Substitutions in a minibinder designed against a Bacillales spermidine acetyltransferase

The target was a spermidine acetyltransferase from Bacillales, or possibly one domain of it, with this sequence: MFTGIRAITDSNKKEVLDLKIAEQQQGFIEPVSHCLADAEKDTRYIPLALYENGEIIGFSMYGKFDEQIWLDRYLIDERFQGKGLGRYFFRALLEDLLERYPNQPVYLSVFEQNKVAIQLYQKFGFSFTEELDENGEKIMIYPNGGL

The starting design was a 94-residue minibinder: MEEIVKEELEDLKKAFNYRKEVYKKKLSEEDYKEVEKILDEAKEKAKEELEKLAKKIEEEGLESQAHFLAGFATYTFMYLALKAIEEYFEAKAQ

Backbone model:
Amino acid sequence: MFTGIRAITDSNKKEVLDLKIAEQQQGFIEPVSHCLADAEKDTRYIPLALYENGEIIGFSMYGKFDEQIWLDRYLIDERFQGKGLGRYFFRALLEDLLERYPNQPVYLSVFEQNKVAIQLYQKFGFSFTEELDENGEKIMIYPNGGL
Amino acid sequence: MEEIVKEELEDLKKAFNYRKEVYKKKLSEEDYKEVEKILDEAKEKAKEELEKLAKKIEEEGLESQAHFLAGFATYTFMYLALKAIEEYFEAKAQ
């Protein structure tokens, strides 16, 4: 049974669309259907399914925009939260991006109100850039190449 | 630095414990004992390497990166444990 990260294809897309977002997160996260539609229109967006023991338990999407890598979405289905899987897969995703795009920083944006996510990102090595994105979210950076 | 090692080990422990519970329900007693051994050995190796890493972080002044470095070390041992489990079942199927 596979545990890891796979591309989203027609064979797994329906299962990805069935992921359940916790109620308290719904104001912070765009629906998965919108993310997949964006990726169909713009190949710079790369959507990913997160597998645990053969089951899709999460979704992520990143974008490659010139020399910047943007971690655009990351979520774990509410049924699988609180089990340490969120941290495991975020580390797996970040390691995959750093390996694919050596010496390119990784960016993300986050609503200031999402204190839990901010604390997690800071532990992973992200720090604030003092800038906001187009939607007023705070921009954080992992400065790949600073170690 | 002991606090950072403790935090990362507790994080690792959550994911290992969850996965052990899933495997225990799905596997025969014989197969689960082998899987449990693989997971427990990975946890002990992670603990040992985190302690070495903590000393290196202090010696090189890398405290601001301590959670990141320790987190990727624990991820690596868990990843390798999961691959060893896959290899065990692949070998059995042949």

The site on the target was largely helical, comprising Leu85, Arg87, Tyr88, Arg91, Ala92, Glu95, Lys123 and Phe124. Strands contributed Glu52 and Tyr142, and loops added residues including Thr3, Lys83, Gly84 and Gly125. The binder faced this surface with its first and third helices.

All structures were computed, and every effect reflects a model's assessment of the interface rather than a measurement. Each variant was made from the best design so far, called the template.

The predicted effect of Asp11 to Glu on binding was favorable. In the binder's first helix, Asp11 had formed salt bridges with target Arg87 and Arg91. Glu11 lay against Arg87 without either bridge, while binder Glu7 gained a bridge to Arg87 and binder Arg19 packed against target Glu52. The longer side chain may have let the neighboring charges settle more comfortably. This variant became the template.

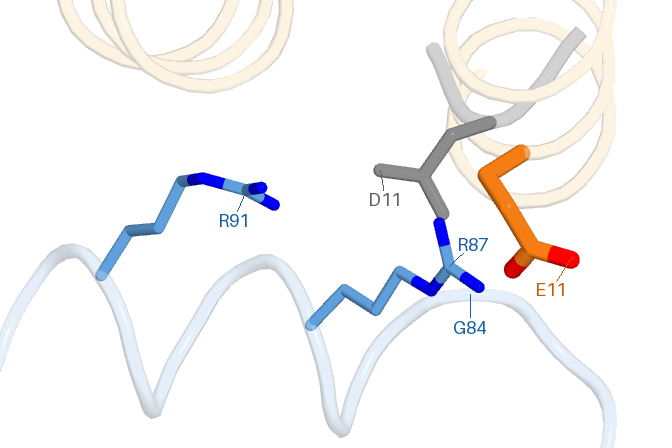
Asp11 to Glu is shown with target Gly84, Arg87 and Arg91, with the old side chain in gray, the new one in orange and target residues in blue. In every panel, a dashed line is a polar contact in that particular model; the text counts only contacts that most of the models share.

The Ala70 to Met variant was predicted to bind the target far worse. Neither side chain at this third-helix position made steady contact with the target, yet the salt bridges from binder Glu7 to target Arg87 and from binder Glu8 to target Arg91 disappeared, as did the contact of binder Arg19 with target Tyr88. The bulkier methionine may have disturbed the packing of the binder's own helices.

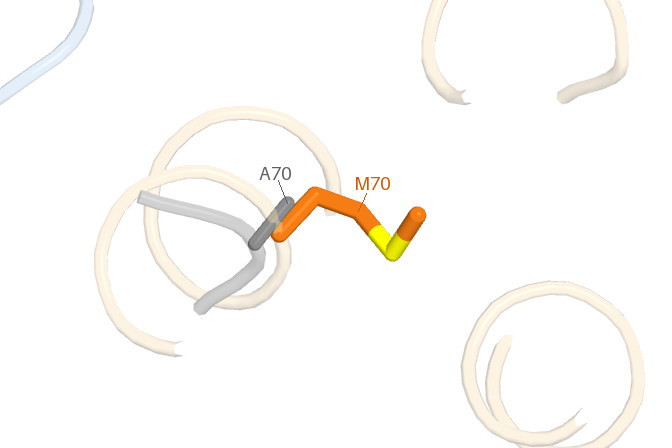
Ala70 to Met is shown with no target residue close enough to draw.

The His67 to Glu substitution severely compromised modelled affinity. Both residues rested against target Lys123 from the third helix, but the glutamate formed no salt bridge with it. The same first-helix contacts were lost as with Met70. A complementary charge nearby was therefore not sufficient, and the local contacts did not explain the size of the decline.

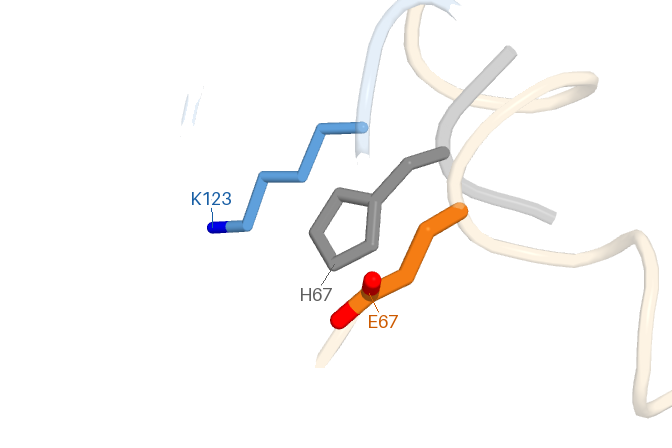
His67 to Glu is shown beside target Lys123.

Predicted affinity after Glu7 to Ala together with Tyr75 to Trp stood far below that of the template. Alanine gave up the salt bridges to target Arg87 and Lys123. In the third helix, Tyr75 had nestled among target Tyr88, Arg91, Ala92 and Glu95. The larger tryptophan kept Tyr88 and Arg91 but exchanged the others for Gly84, Arg87 and Phe124. The binder shifted, and its Ala15 lost contact with the target loop at Lys83 and Gly84. Either the missing charge or the added bulk could have been responsible.

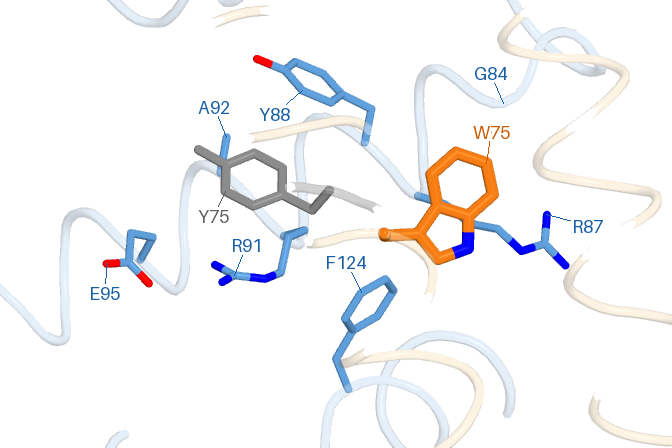
Tyr75 to Trp is shown among target residues including Arg87, Tyr88, Arg91 and Glu95.

Binding was modelled for Arg19 to Lys combined with Leu82 to Ser, which hurt it greatly. Arg19, in the first helix, had paired with target Glu52 and leaned on target Tyr88, while Leu82, in the third, had touched target Thr3 and Tyr88. The variant could not be placed reliably on the target. Lysine keeps the charge but lacks arginine's flat guanidinium group, and serine offers little nonpolar surface, so both may have loosened the packing around Tyr88.

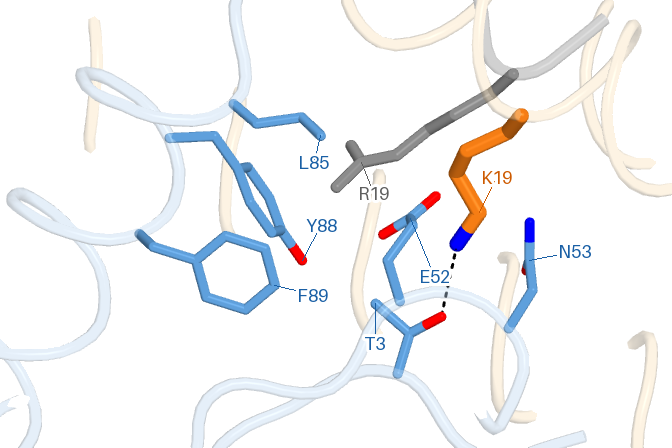
Arg19 to Lys is shown with target residues including Glu52, Asn53 and Tyr88.

When the binder took on Arg19 to Gln alone, its expected engagement with the target was badly impaired. No dependable bound arrangement emerged. Glutamine can form hydrogen bonds but is shorter and uncharged, which suggested that the salt bridge to target Glu52, or arginine's reach, was important.

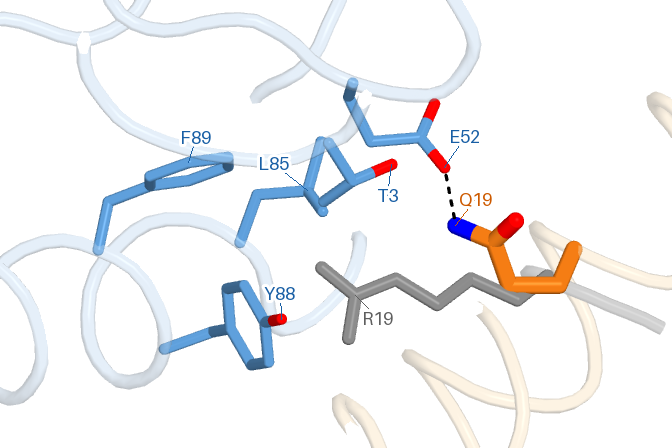
Arg19 to Gln is shown with target residues including Glu52, Leu85 and Tyr88.

The computed effect of Glu7 to Lys with Phe68 to Leu on binding was strongly detrimental. Glu7 had bridged to target Arg87 and Lys123, and Phe68, in the third helix, had lain against target Tyr142, Gly146 and Leu147. The variant's position was too uncertain to assign new contacts. Repulsion between the new lysine and the basic target residues was a plausible cause, although it could not be separated from the loss of the aromatic ring.

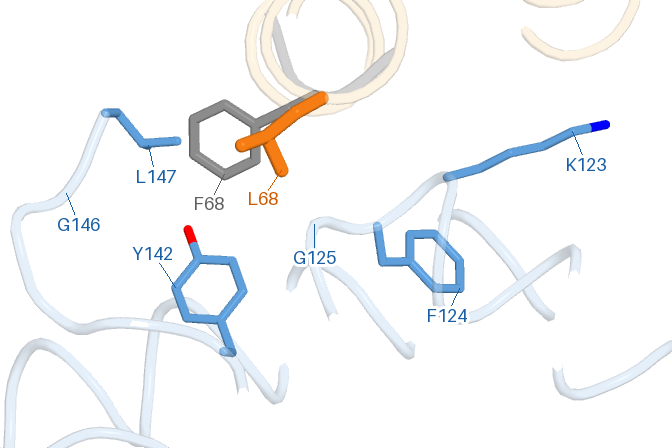
Phe68 to Leu is laid onto the template's pose, near target Tyr142, Gly146 and Leu147.

The variant carrying Glu11 to Thr and Phe68 to Gln was expected to bind worse. Thr11 stayed against target Arg87 and added a hydrogen bond to it, while Gln68 touched target Gly125 and hydrogen-bonded to target Tyr142. However, binder Glu7 and Glu8 lost their respective bridges to Arg87 and Arg91, and binder Arg19 left Tyr88. The new hydrogen bonds apparently did not compensate, though neither substitution could be blamed individually.

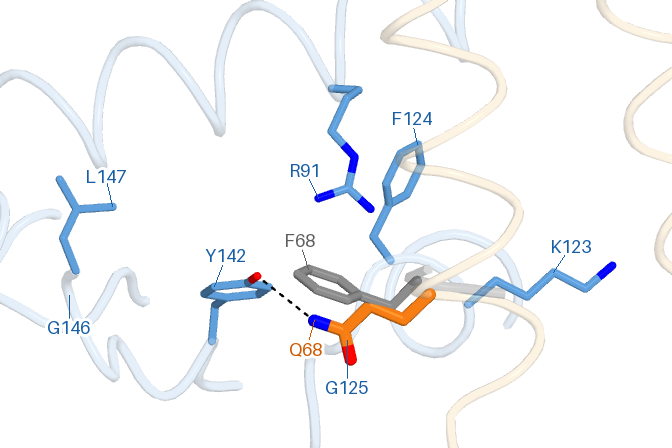
Phe68 to Gln is shown with target residues including Gly125 and Tyr142.

The Tyr18 to Val substitution sharply reduced predicted affinity. From the first helix, Tyr18 had spanned target Glu52, Lys83 and Leu85, and with valine no well-defined complex was obtained. A short, branched side chain probably could not cover the same surface, and valine is also less suited to a helix.

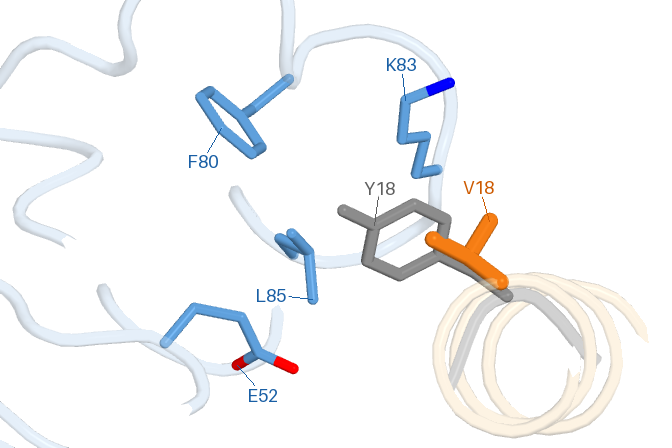
Tyr18 to Val is laid onto the template's pose, with target Glu52, Phe80, Lys83 and Leu85.

Computed affinity after Leu82 to Gln fell far below that of the template. Leucine had contacted target Thr3 and Tyr88, whereas the glutamine variant had no trustworthy placement. This suggested a need for a nonpolar side chain here, consistent with the earlier variant that included Ser82.

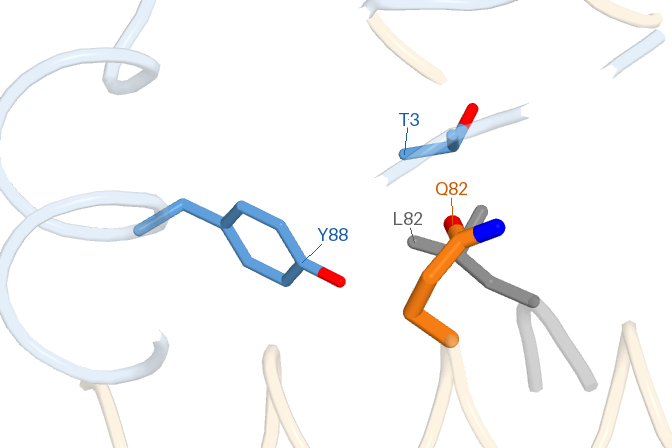
Leu82 to Gln is shown with target Thr3 and Tyr88.

Binding was modelled for Ile4 to Leu together with Phe68 to Lys, which helped it. Position 4, in the first helix, had no persistent target contact before or after. Lys68 retained the contact with target Tyr142, traded Gly146 and Leu147 for Phe124, and made a backbone-to-backbone hydrogen bond with target Lys123, as Phe68 had in the starting design. Binder Glu7 also packed against Lys123. Lysine's long aliphatic stem may have suited these aromatic neighbors, but an indirect contribution from Leu4 could not be excluded. Both substitutions were carried forward.

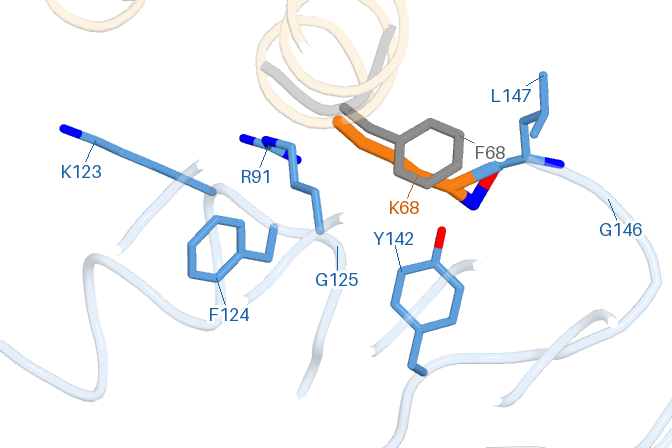
Phe68 to Lys is shown with target residues including Lys123, Phe124 and Tyr142.

When the new template took on Arg19 to Glu, its predicted engagement was greatly impaired. The binder could no longer be positioned with confidence. The substitution put an acid where arginine had paired with target Glu52, making repulsion likely. With the glutamine result and, less directly, the lysine one, it pointed to a preference for arginine.

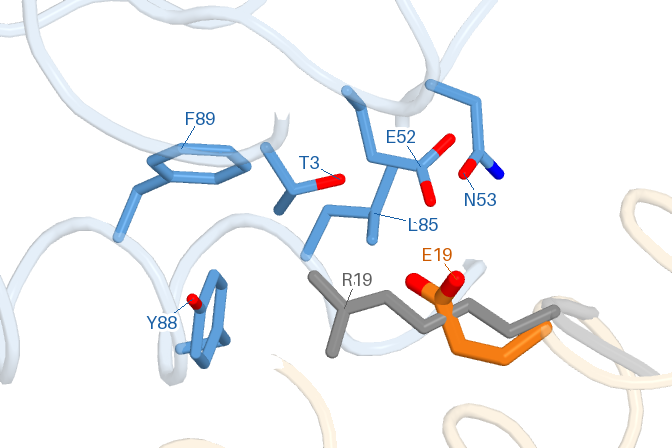
Arg19 to Glu is shown with target residues including Glu52, Asn53 and Tyr88.

The Ala70 to Met variant of this template was predicted to bind far worse. Methionine again made no lasting contact with the target, while binder Glu7 and Arg19 lost their packing against target Lys123 and Tyr88, respectively. The same outcome in a second background supported the inference that this position had little room for bulk.

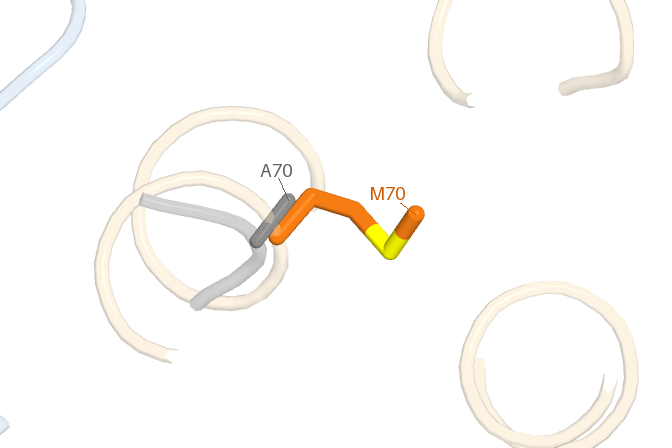
Ala70 to Met is shown without target residues, none being near enough to include.

The Glu8 to Arg substitution heavily compromised computed affinity. In the template's first helix, Glu8 had formed salt bridges with target Arg87 and Arg91, and the variant yielded no reliable complex. Reversing the charge presumably replaced attraction to these arginines with repulsion.

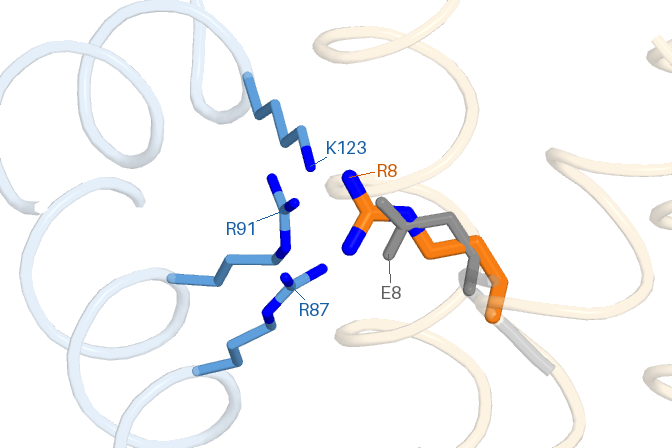
Glu8 to Arg is laid onto the template's pose, with target Arg87, Arg91 and Lys123.

Predicted affinity after Ala15 to Leu stood above that of the template. Ala15, in the first helix, had touched target Gly84 and shared a backbone hydrogen bond with target Lys83. Leucine instead reached target Leu85 and Tyr88, and binder Lys14 took over the contact with Gly84. Binder Arg19 lost its packing against Glu52 and Tyr88 but kept its salt bridge. Burying more nonpolar surface probably outweighed these losses, and Leu15 was retained.

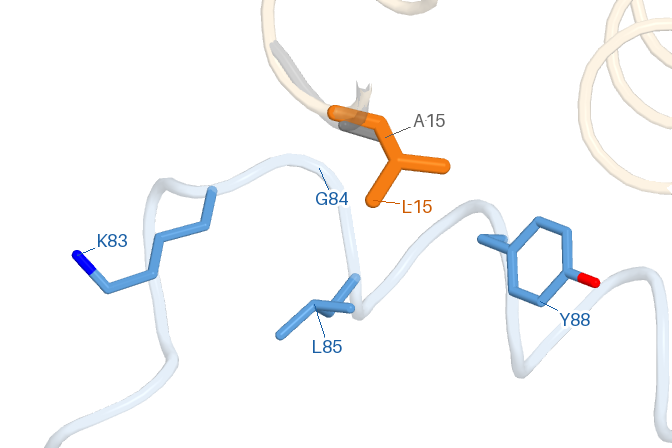
Ala15 to Leu is shown with target Lys83, Gly84, Leu85 and Tyr88.

The modelled effect of Glu7 to Lys with Tyr18 to Trp on binding was highly detrimental. Glu7 had paired with target Lys123, and Tyr18 had rested on target Lys83 and Leu85. The variant's bound position was unresolved. Charge repulsion or crowding by the larger ring could have been responsible. Every variant lacking Glu7 fared poorly, but each also carried another substitution.

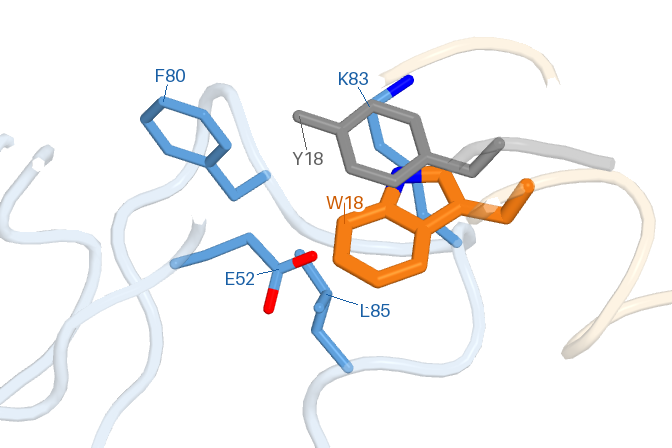
Tyr18 to Trp is laid onto the template's pose, with target Glu52, Phe80, Lys83 and Leu85.

The best design overall combined Ile4 to Leu, Asp11 to Glu, Ala15 to Leu and Phe68 to Lys. Its interface was modelled with confidence, and it was predicted to bind far better than the starting design. Its sequence was: MEELVKEELEELKKLFNYRKEVYKKKLSEEDYKEVEKILDEAKEKAKEELEKLAKKIEEEGLESQAHKLAGFATYTFMYLALKAIEEYFEAKAQ

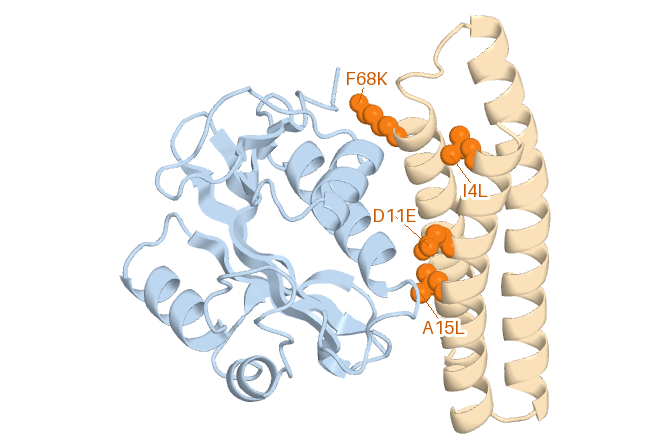
The final complex is shown with the target in pale blue, the binder in pale orange and the side chains that differ from the start as orange spheres.

Taken together, the predictions favored a binder that covered target Leu85 and Tyr88 with nonpolar side chains and matched the surrounding charges. On the first helix, this meant leucine at 15, tyrosine at 18, arginine at 19 opposite target Glu52, and glutamates at 7, 8 and 11 toward target Arg87, Arg91 and Lys123, although Glu8 had no steady contact in the final model. On the third helix, they favored histidine at 67, leucine at 82 and, in combination with Leu4, lysine at 68. Binder Phe72, Tyr75 and Met78 completed the packing along the target helix from Tyr88 to Glu95, but none was varied alone.

The predictions disfavored charge reversal at binder positions 8 and 19, glutamine at 19 or 82, valine at 18, glutamate at 67 and the bulk of methionine at 70. Removing the acid at 7 and placing tryptophan at 18 or 75 also appeared unfavorable, on the weaker evidence of paired substitutions.